A seminar walk along one face of a tetratricopeptide repeat protein

We began with the surface to be covered. The target was a tetratricopeptide repeat protein, a member of a family built from stacked pairs of helices. The face in question ran from an acidic helix, across a greasy patch centred on a tryptophan, to loops carrying both acidic and basic residues. The binder was a minibinder of 93 residues. Everything here, structures and outcomes alike, was computed from modelled interfaces; nothing was measured.

The target's sequence: MKELSNVDPDLEQSIISIVEDGNVFNVNKNYSSALQNYQKAWALLPEPKLEWELISLWLSGSFYTTYFNLKDYENAKIWAHSKLAATSSDIDTGPYIDLGMVYYELGQYDEAYKYFNAAYECGKARAFKERPKKYLDFYLKETKQKDKK

The starting binder's sequence: MTEEEKEEKLGKARQILIRLYNLLSENSFVDEESGKEAKELMEKVQKKFGFGIEVNFSVSKSGFNDELGKKAKEKLQKDMEELRELEKELDED

Predicted starting complex, target first:
């Protein structure tokens, strides 16, 4: 992972400013303009876009959260995968939970279970805190059924 | 301090805010007290300097005294200390 501030600090500041403007639109519930800002910022990231520490994860998360809240789960899935690819931390279970959640909402329960299990193996039930209760309930129910076999 | 030095410190503060946001939004192992303290500091700094880093994440009620909780808290505390020092330096200008 590389820090963009070490390579091109002026570009990093420009990208951050664009995302901040997107966040203002997001707070005002103008999700279309927020996404346009996030897309503009993403286009400015140098290739490979997923190798920038801080920015790649932060911006992927902005996309994911916005699309998930809009119930656009196909786009949310793309950005949940980007979050997982952009993380370098071994204690960040959020990308796994996000992938599990999006696959659950798409009805792809085998994939949902796979990603929830990756999170559960790391942090157990604590990995699911702050998320709707239905996701941990789904995981535990599936695990219990698998254990009976 | 010079205008260039001020812009550098503001840029650093924005980077630390993003790192705190990523930490707090991507793991659930930070204890409630530390998480609340971090959120309050982030809200204060952003309001003071006009930054727009999102802070609408939840802080869970939990007590952690295991390796995951300790590791998360250490990362958080390091970043918070650095941010407080930058805030102080920017206020002295």
């Amino acid at each position: 992972m590389k820090e963009l501030s070490n390579v091109d600090p002026d570009l990093e500041q420009s990208i951050i400013s664009i995302v901040e403007d997107g966040n203002v639109f997001n707070v005002n519930k103008n999700y279309s303009s927020a996404l346009q800002n996030y897309q503009k910022a993403w286009a400015l990231l140098p290739e490979p876009k997923l190798e920038w520490e801080l920015i790649s994860l932060w911006l992927s998360g902005s996309f994911y959260t916005t699309y998930f809240n809009l119930k656009d789960y196909e786009n949310a899935k793309i950005w949940a995968h980007s979050k997982l690819a952009a993380t370098s931390s071994d204690i960040d279970t959020g990308p796994y939970i996000d992938l599990g959640m999006v696959y659950y909402e798409l009805g792809q329960y085998d994939e949902a279970y796979k990603y929830f299990n990756a999170a559960y193996e790391c942090g157990k039930a604590r990995a699911f805190k702050e998320r709707p209760k239905k996701y941990l309930d789904f995981y535990l129910k599936e695990t219990k059924q698998k254990d009976k076999k | 301090m010079t205008e260039e030095e001020k812009e550098e410190k503001l840029g650093k503060a924005r980077q630390i805010l993003i790192r705190l946001y990523n930490l707090l939004s991507e793991n659930s192992f930070v204890d409630e007290e530390s998480g609340k303290e971090a959120k309050e500091l982030m809200e204060k700094v952003q309001k003071k300097f006009g930054f727009g880093i999102e802070v609408n994440f939840s802080v869970s009620k939990s007590g952690f005294n295991d390796e995951l909780g300790k590791k998360a808290k250490e990362k958080l505390q390091k970043d918070m200390e650095e941010l407080r020092e930058l805030e102080k330096e920017l206020d002295e200008d």

In the starting model, the binder's first helix did most of the work. Its Arg14 formed a salt bridge with target Glu20, Ile18 sat among target Ile16, Leu54 and Trp58, and Asn22 hydrogen-bonded to the backbone of target Leu54. Just beyond the helix, binder Phe29 rested on target Thr93, Gly123, Arg126 and Ala127. Further along, binder Asp66 paired with target Arg126, and Leu68 met target Ile91.

1. The first mutant carried p.Gln15Arg and p.Glu26Asn, both on the binder's first helix. Gln15 had hydrogen-bonded to target Glu12. Glu26 had a salt bridge with target Lys83 and backbone hydrogen bonds with Thr93 and Gly94, but its negative charge lay close to target Asp98. Computed p.Gln15Arg and p.Glu26Asn against the starting design: positive for binding. Arg15 now made a salt bridge with Glu12 and also touched Ser5 and Leu54. Asn26 kept a hydrogen bond to Lys83 and the backbone pairing. The likely reason was better charge matching at both sites, though the pair was not separated. This mutant became the best design so far.

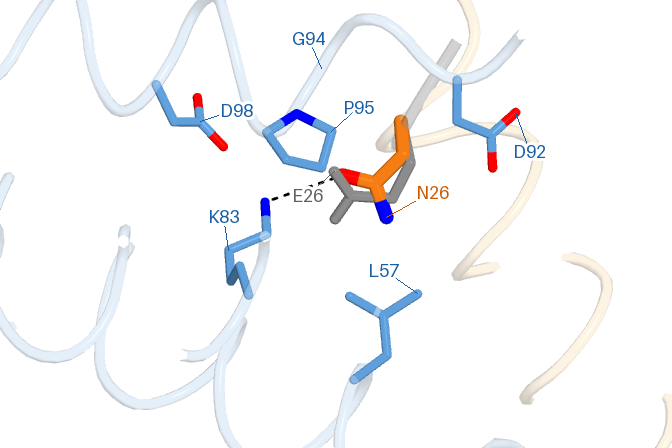
Close-up of p.Glu26Asn, with the old side chain gray, the new one orange and target residues Leu57, Lys83, Asp92, Gly94, Pro95 and Asp98 blue. These views use one predicted model apiece and draw its polar contacts as dashes; some don't hold up in repeat predictions, and the text doesn't count them.

2. The next mutant combined p.Tyr21Phe, on the first helix, with p.Ile53Tyr, in a loop. Tyr21 had lain against target Trp58, and Ile53 against target Glu20 and Trp58. With p.Tyr21Phe and p.Ile53Tyr applied, binding to the target was presumably maintained. Phe21 stayed against Trp58, while Tyr53 made only light contact with its old neighbors, and a backbone hydrogen bond from binder Gly52 to target Asn23 disappeared. Phe keeps Tyr's aromatic ring, which probably helped to preserve the contact with Trp58. The best design so far stayed as it was.

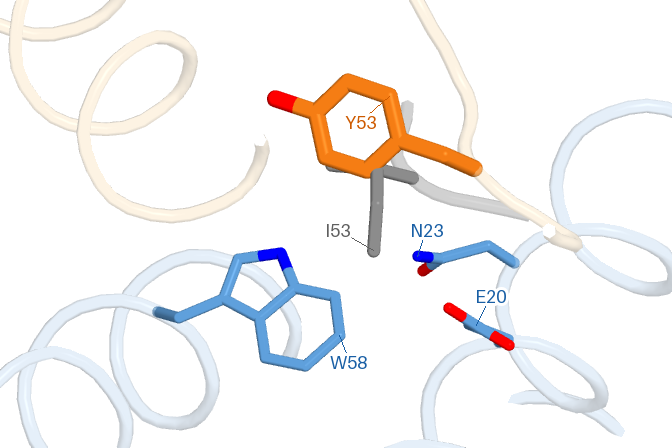
Close-up of p.Ile53Tyr, with target residues Glu20, Asn23 and Trp58.

3. Here the edits were p.Phe64Glu, in a loop, and p.Leu68Phe, on the third helix. In the best design so far, Phe64 had no lasting target contact, and Leu68 sat against target Ile91. The interface with the target after p.Phe64Glu and p.Leu68Phe was plausibly as stable as before. Glu64 now lay against target Arg126, and Phe68 touched both Ile91 and Cys122. Binder Ile53 also gained backbone hydrogen bonds to Asn23 and Trp58. An acid beside an arginine is sensible chemistry, so the contacts did not explain why nothing was gained. Neither edit was kept.

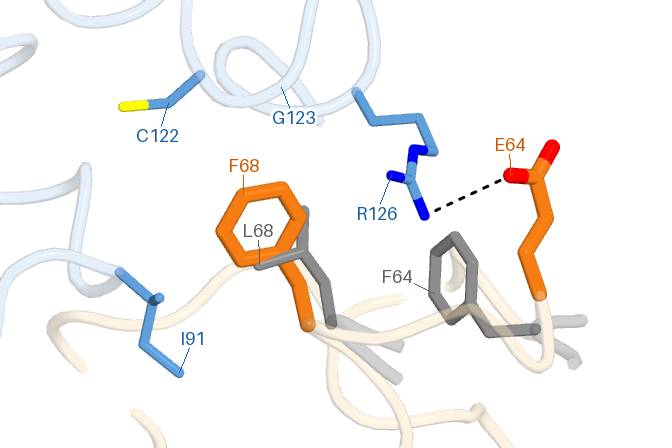
Close-up of p.Leu68Phe and p.Phe64Glu, with target residues Ile91, Cys122, Gly123 and Arg126.

4. This mutant brought p.Gly52Tyr and p.Ser62Gly, both in binder loops. Gly52 offered only its backbone, which hydrogen-bonded to target Glu20 and Asn23. Ser62 had a faint contact with target Lys129. Computed p.Gly52Tyr and p.Ser62Gly against the best design so far: positive for binding. Tyr52 kept both backbone bonds and laid its side chain against Glu20 and Val24; Gly62 touched nothing. New backbone hydrogen bonds ran from Ile53 to Asn23 and Trp58, and from Lys61 to Glu130. Probably the gain owed something to a side chain covering surface that glycine had left bare, but the edits were not tested apart. Both were carried forward in the new best design so far.

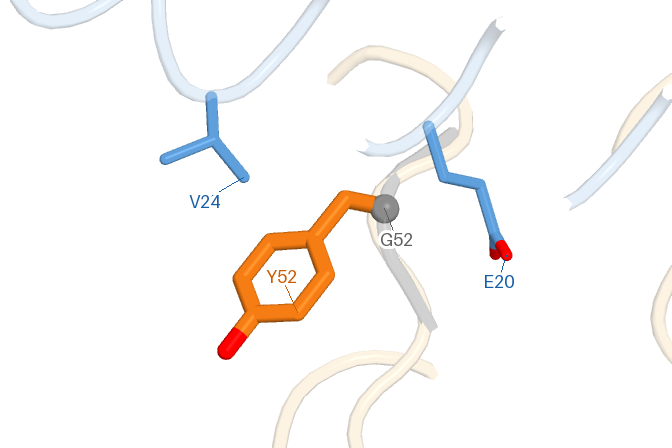
Close-up of p.Gly52Tyr, with target residues Glu20 and Val24.

5. The edits were p.Ile18Tyr, on the first helix, and p.Lys75Tyr, on the third. Ile18 had filled the greasy patch of Ile16, Leu54 and Trp58, and Lys75 had hydrogen-bonded to target Ser89. With p.Ile18Tyr and p.Lys75Tyr applied, binding to the target was presumably reduced, and by a large margin. Tyr18 held the old contacts and added a hydrogen bond to Glu20; Tyr75 bonded to Asp90 and touched Ile91. However, binder Asn22 lost its bond to Leu54 and its contact with Trp58, and Asn27 lost its bond to Asp92. Those losses may have outweighed the gains. The best design so far was unchanged.

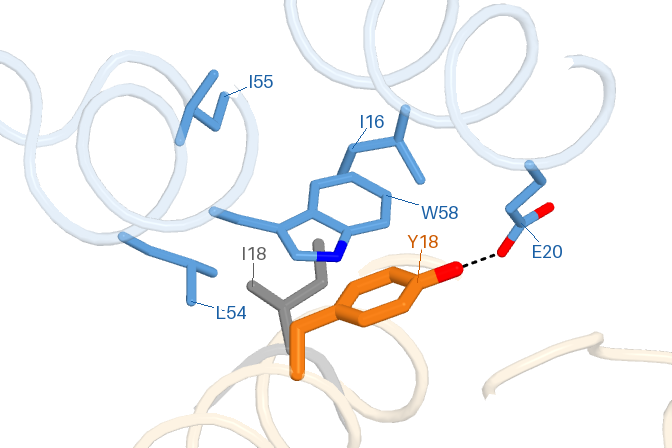
Close-up of p.Ile18Tyr, with target residues Ile16, Glu20, Leu54, Ile55 and Trp58.

6. Two neighboring edits came next, p.Asn26Tyr and p.Asn27Ser, where the first helix ends. Asn26 had hydrogen-bonded to Lys83, touched Asp92 and Pro95, and paired by backbone with Thr93 and Gly94. Asn27 had hydrogen-bonded to Asp92. The interface with the target after p.Asn26Tyr and p.Asn27Ser was plausibly less stable. Tyr26 kept the backbone pairing and reached Leu57, but lost the bond to Lys83, and Ser27 merely grazed Ile91 and Asp92. Binder Phe29 moved off Arg126 and Ala127 towards Ile91 and Cys122. Perhaps the added aromatic surface did not repay the lost polar bonds and the displaced Phe29. Both edits were dropped.

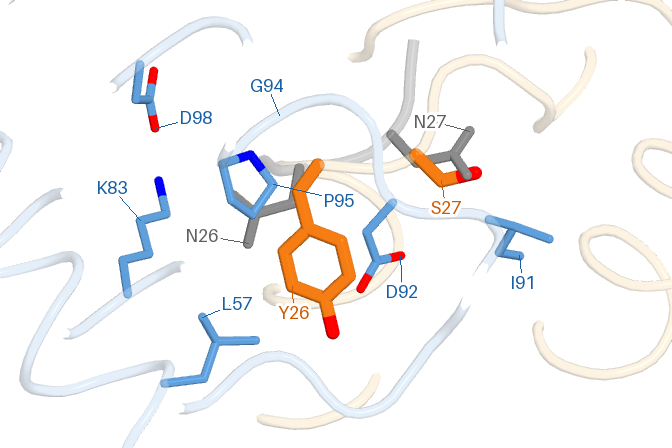
Close-up of p.Asn26Tyr and p.Asn27Ser, with target residues Leu57, Lys83, Ile91, Asp92, Gly94, Pro95 and Asp98.

7. This mutant paired p.Glu7Lys, early in the first helix, with p.Ser28Ala, in the loop after it. Glu7 had no lasting target contact, while the Ser28 side chain had hydrogen-bonded to the backbone of target Ala127. Computed p.Glu7Lys and p.Ser28Ala against the best design so far: flat for binding. Lys7 formed a salt bridge with target Asp10, and Ala28 rested against Ala127. The new pairing of opposite charges may have offset the lost hydrogen bond. The best design so far stood.

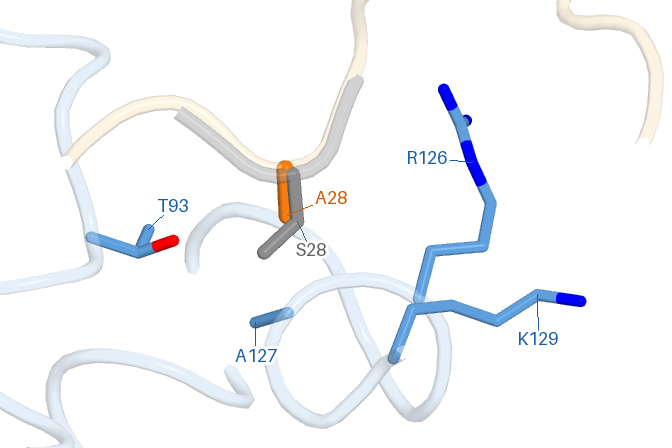
Close-up of p.Ser28Ala, with target residues Thr93, Arg126, Ala127 and Lys129.

8. Now came p.Arg15Ala and p.Asn27Ser. Arg15 had its salt bridge with Glu12 and contacts with Ser5 and Leu54; Asn27 had its hydrogen bond to Asp92. With p.Arg15Ala and p.Asn27Ser applied, binding to the target was presumably reduced. Ala15 only brushed Leu54, and Ser27 made slight contact with Ile91 and Asp92. Phe29 again shifted to Ile91 and Cys122, leaving Thr93 and Ala127. Alanine is short and uncharged, so losing the pairing with Glu12 was a likely part of the cost, though not one isolated from the second edit. The mutant was set aside.

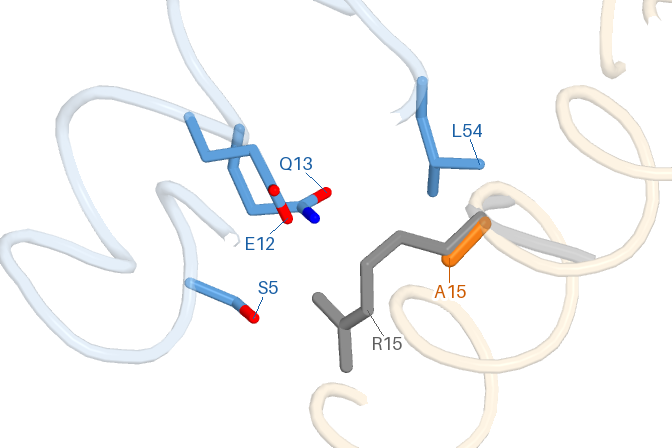
Close-up of p.Arg15Ala, with target residues Ser5, Glu12, Gln13 and Leu54.

9. Two more first-helix edits followed, p.Tyr21Trp and p.Leu23His. Tyr21 had lain against Trp58, and Leu23 had only a light contact with Asp92. The interface with the target after p.Tyr21Trp and p.Leu23His was plausibly as stable as before. Trp21 made a weaker contact with Trp58, and His23 lightly touched Ile91 and Asp92. Asn27 lost its bond to Asp92, and Phe64 its contact with Lys129. These contacts, if anything, suggested a small loss, so they did not explain the level result. The best design so far remained.

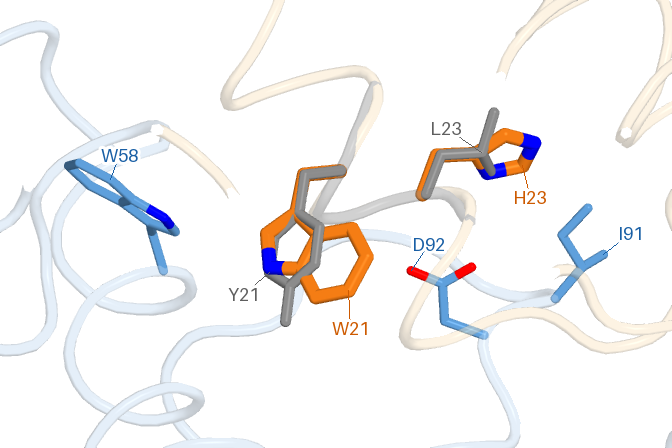
Close-up of p.Tyr21Trp and p.Leu23His, with target residues Trp58, Ile91 and Asp92.

10. The edits here were p.Val55Thr, in a loop, and p.Met80Ile, on the third helix. Neither Val55 nor Met80 had a lasting target contact in the best design so far. Computed p.Val55Thr and p.Met80Ile against the best design so far: flat for binding. Thr55 and Ile80 made no lasting contact either. Their distance from the target was probably the whole story, and neither was adopted.

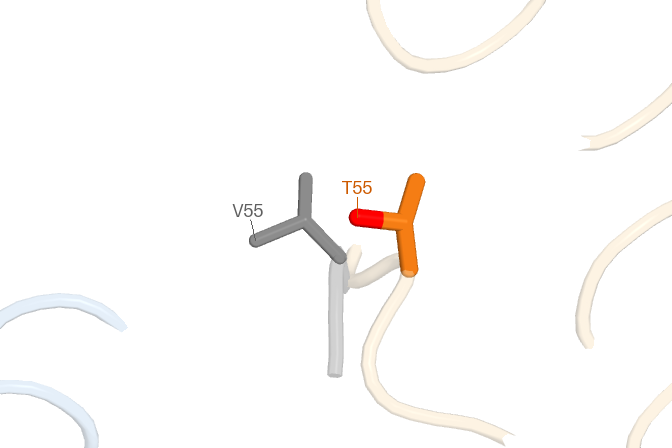
Close-up of p.Val55Thr, where no target residue lies close enough to be drawn.

11. This mutant tested p.Tyr52Asn, in the loop, with p.Glu87Leu, on the third helix. Tyr52 had its backbone bonds to Glu20 and Asn23 and its side chain against Glu20 and Val24; Glu87 touched nothing on the target. With p.Tyr52Asn and p.Glu87Leu applied, binding to the target was presumably maintained. Asn52 kept the same partners, and Leu87 stayed clear of the target. It seems that a smaller polar side chain could serve here as well as an aromatic one. The best design so far kept its Tyr52.

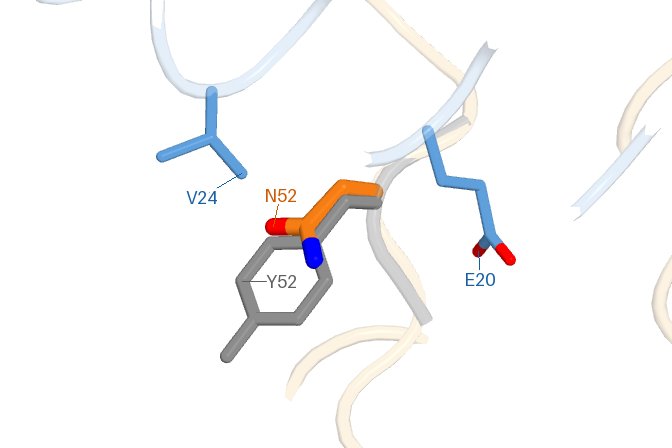
Close-up of p.Tyr52Asn, with target residues Glu20 and Val24.

12. Position 26 returned with p.Asn26Tyr, now alongside p.Val30Asp in the following loop. Asn26 had its bond to Lys83 and its backbone pairing with Thr93 and Gly94, while Val30 had no lasting contact. The interface with the target after p.Asn26Tyr and p.Val30Asp was plausibly far less stable. Tyr26 did hydrogen-bond to Lys83, but the backbone pairing was gone, and Asp30 only skimmed Arg126. The whole binder shifted, giving Glu32 a salt bridge with Lys129 while Asn27 lost Asp92 and Phe29 lost Thr93. The larger side chain at 26 may have contributed to that shift, but the edits cannot be told apart. Neither was kept.

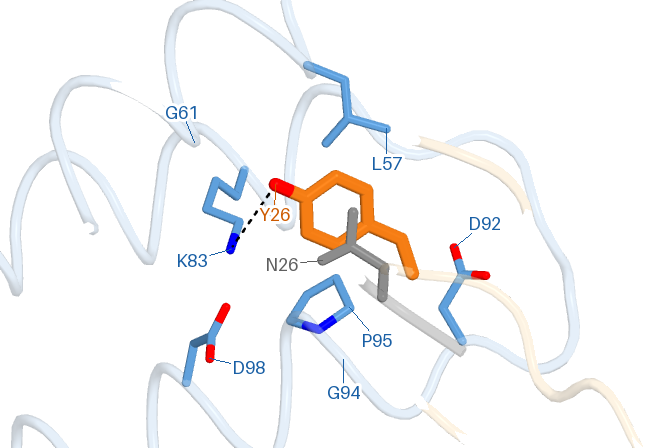
Close-up of p.Asn26Tyr, with target residues Leu57, Gly61, Lys83, Asp92, Gly94, Pro95 and Asp98.

13. Next were p.Ile18Leu and p.Arg19Tyr, side by side on the first helix. Ile18 had touched Ile16, Leu54 and Trp58, and Arg19 had lain along Leu54. Computed p.Ile18Leu and p.Arg19Tyr against the best design so far: strongly negative for binding. Leu18 lost Ile16, while Tyr19 stayed on Leu54 and gained a hydrogen bond to Glu3. Asn22 lost its bond to Leu54 and its contact with Trp58, and Asn27 its bond to Asp92, just as in the mutant with Tyr18. Those shared losses were the likeliest reason. The best design so far held.

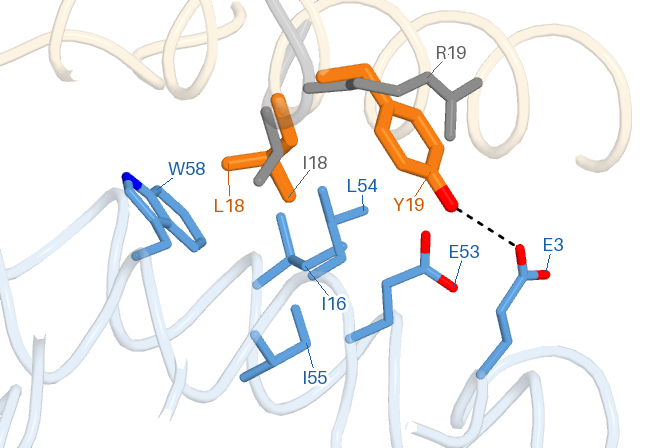
Close-up of p.Ile18Leu and p.Arg19Tyr, with target residues Glu3, Ile16, Glu53, Leu54, Ile55 and Trp58.

14. The edits were p.Arg19Pro, within the first helix, and p.Phe51His, in a loop. Arg19 had touched Leu54, and Phe51 had a slight contact with Glu20. With p.Arg19Pro and p.Phe51His applied, binding to the target was presumably greatly reduced. Pro19 still met Leu54, His51 met nothing, and Tyr52 lost its backbone bond to Glu20. These changes looked small for so large a drop. Proline commonly disrupts helices, which may be the missing part of the explanation. The mutant was not carried forward.

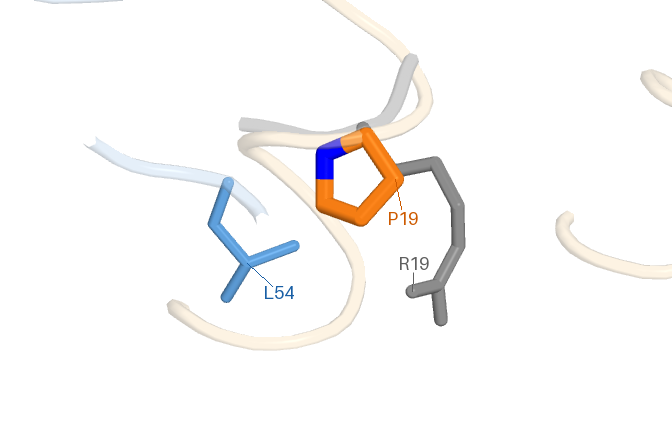
Close-up of p.Arg19Pro, with target residue Leu54.

15. This time p.Asn26His was joined by p.Ala72Tyr, on the third helix. Asn26 had its bond to Lys83 and its backbone pairing, and Ala72 had a faint contact with Ile91. The interface with the target after p.Asn26His and p.Ala72Tyr was plausibly less stable. His26 kept the Lys83 bond but paired by backbone with Gly94 alone, while Tyr72 bonded to Ser89 and lay on Ile91. Phe29 left Arg126 and Ala127 for Cys122, and Asn27 lost Asp92. The bulkier ring at 26 may have unsettled this corner. The best design so far was retained.

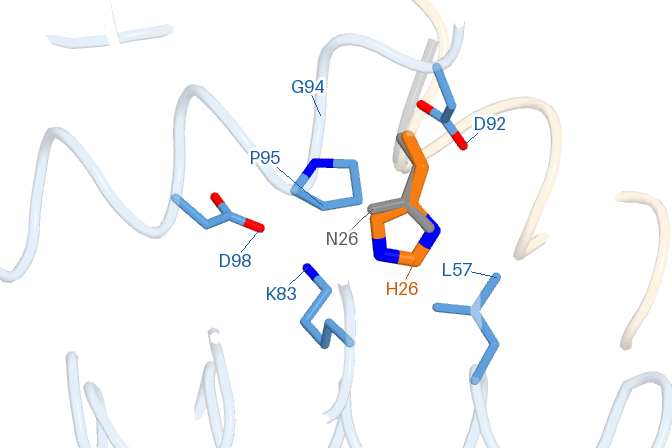
Close-up of p.Asn26His, with target residues Leu57, Lys83, Asp92, Gly94, Pro95 and Asp98.

16. The mutant here held p.Arg14Ser and p.Asn22His, both on the first helix. Arg14 had a salt bridge with Glu20; Asn22 had hydrogen-bonded to the backbone of Leu54 and touched Leu57 and Trp58. Computed p.Arg14Ser and p.Asn22His against the best design so far: negative for binding. Ser14 touched Ile16 instead, His22 kept all of Asn22's partners, and Phe29 lost Ala127. Uncharged serine cannot replace the salt bridge, which was probably part of the loss. Both edits were left behind.

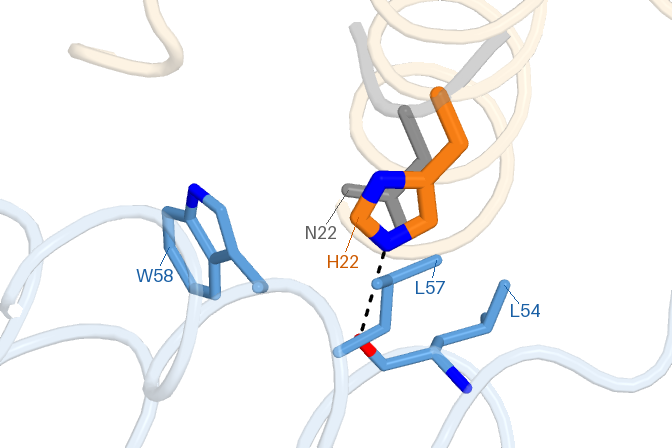
Close-up of p.Asn22His, with target residues Leu54, Leu57 and Trp58.

17. The edits were p.Asn27Tyr, after the first helix, and p.Leu68Glu, on the third. Asn27 had hydrogen-bonded to Asp92, and Leu68 had sat on Ile91. With p.Asn27Tyr and p.Leu68Glu applied, binding to the target was presumably reduced. Tyr27 touched Ile91 and Asp92 without the hydrogen bond, and Glu68 still met Ile91. Phe29 gained Ile91 but left Thr93, Gly123 and Ala127. A charged side chain is a poor match for greasy Ile91, which may have added to the cost. The best design so far was untouched.

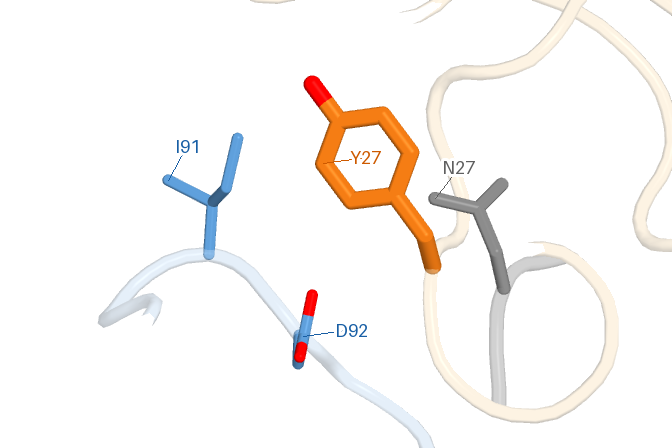
Close-up of p.Asn27Tyr, with target residues Ile91 and Asp92.

18. This mutant carried p.Asp66Tyr, in a loop, and p.Leu68Tyr, on the third helix. Asp66 had a salt bridge with Arg126, and Leu68 had its contact with Ile91. The interface with the target after p.Asp66Tyr and p.Leu68Tyr was plausibly less stable. Neither tyrosine held a lasting target contact. Phe29 moved from Arg126 and Ala127 to Ile91 and Cys122, and Lys61 lost its backbone bond to Glu130. An uncharged tyrosine cannot replace the salt bridge with Arg126, a probable share of the loss. The edits were not carried forward.

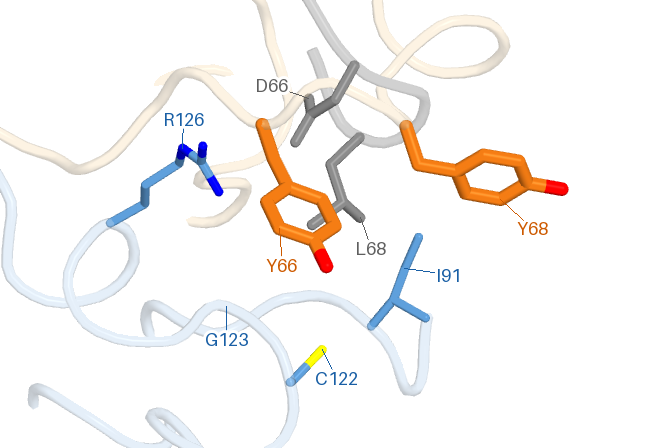
Close-up of p.Leu68Tyr and p.Asp66Tyr, with target residues Ile91, Cys122, Gly123 and Arg126.

The best design overall was therefore the fourth mutant, which carried p.Gln15Arg, p.Glu26Asn, p.Gly52Tyr and p.Ser62Gly. It was predicted to bind far better than the start.

The final binder's sequence: MTEEEKEEKLGKARRILIRLYNLLSNNSFVDEESGKEAKELMEKVQKKFGFYIEVNFSVSKGGFNDELGKKAKEKLQKDMEELRELEKELDED

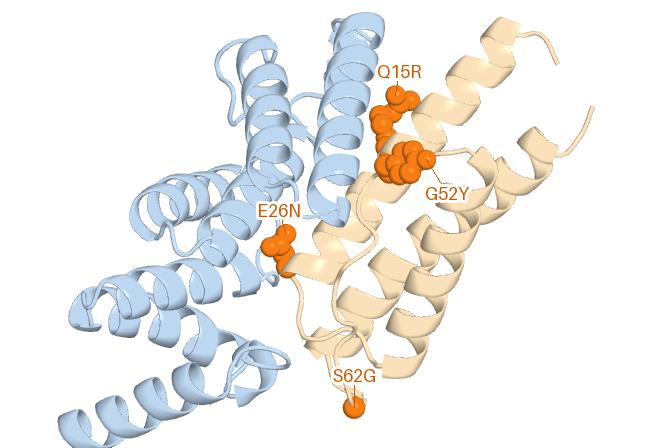
The whole final complex, with the target pale blue, the binder pale orange and the side chains that differ from the start shown as orange spheres.

What did this target want from a binder? The predictions favored a first helix with positive side chains at 14 and 15, facing target Glu20 and Glu12. They favored isoleucine at 18, since both tyrosine and leucine came with large predicted losses, and an aromatic residue at 21, where tyrosine, phenylalanine and tryptophan all seemed acceptable. Proline at 19 was best avoided.

Where the helix ends, asparagine at 26 and 27 looked best. Tyrosine and histidine at 26, and serine and tyrosine at 27, appeared only in weaker mutants. Phe29 was never edited, but it lost its contact with Ala127 in several of them, so its seat seemed worth protecting. In the loops, position 52 wanted a side chain, either tyrosine or asparagine, and 66 wanted an acid for Arg126. At 68, leucine or phenylalanine suited Ile91; glutamate and tyrosine did not look promising.

Most of these edits were tried in pairs, so the lessons about single positions remain tentative, and all of them are predictions awaiting an experiment.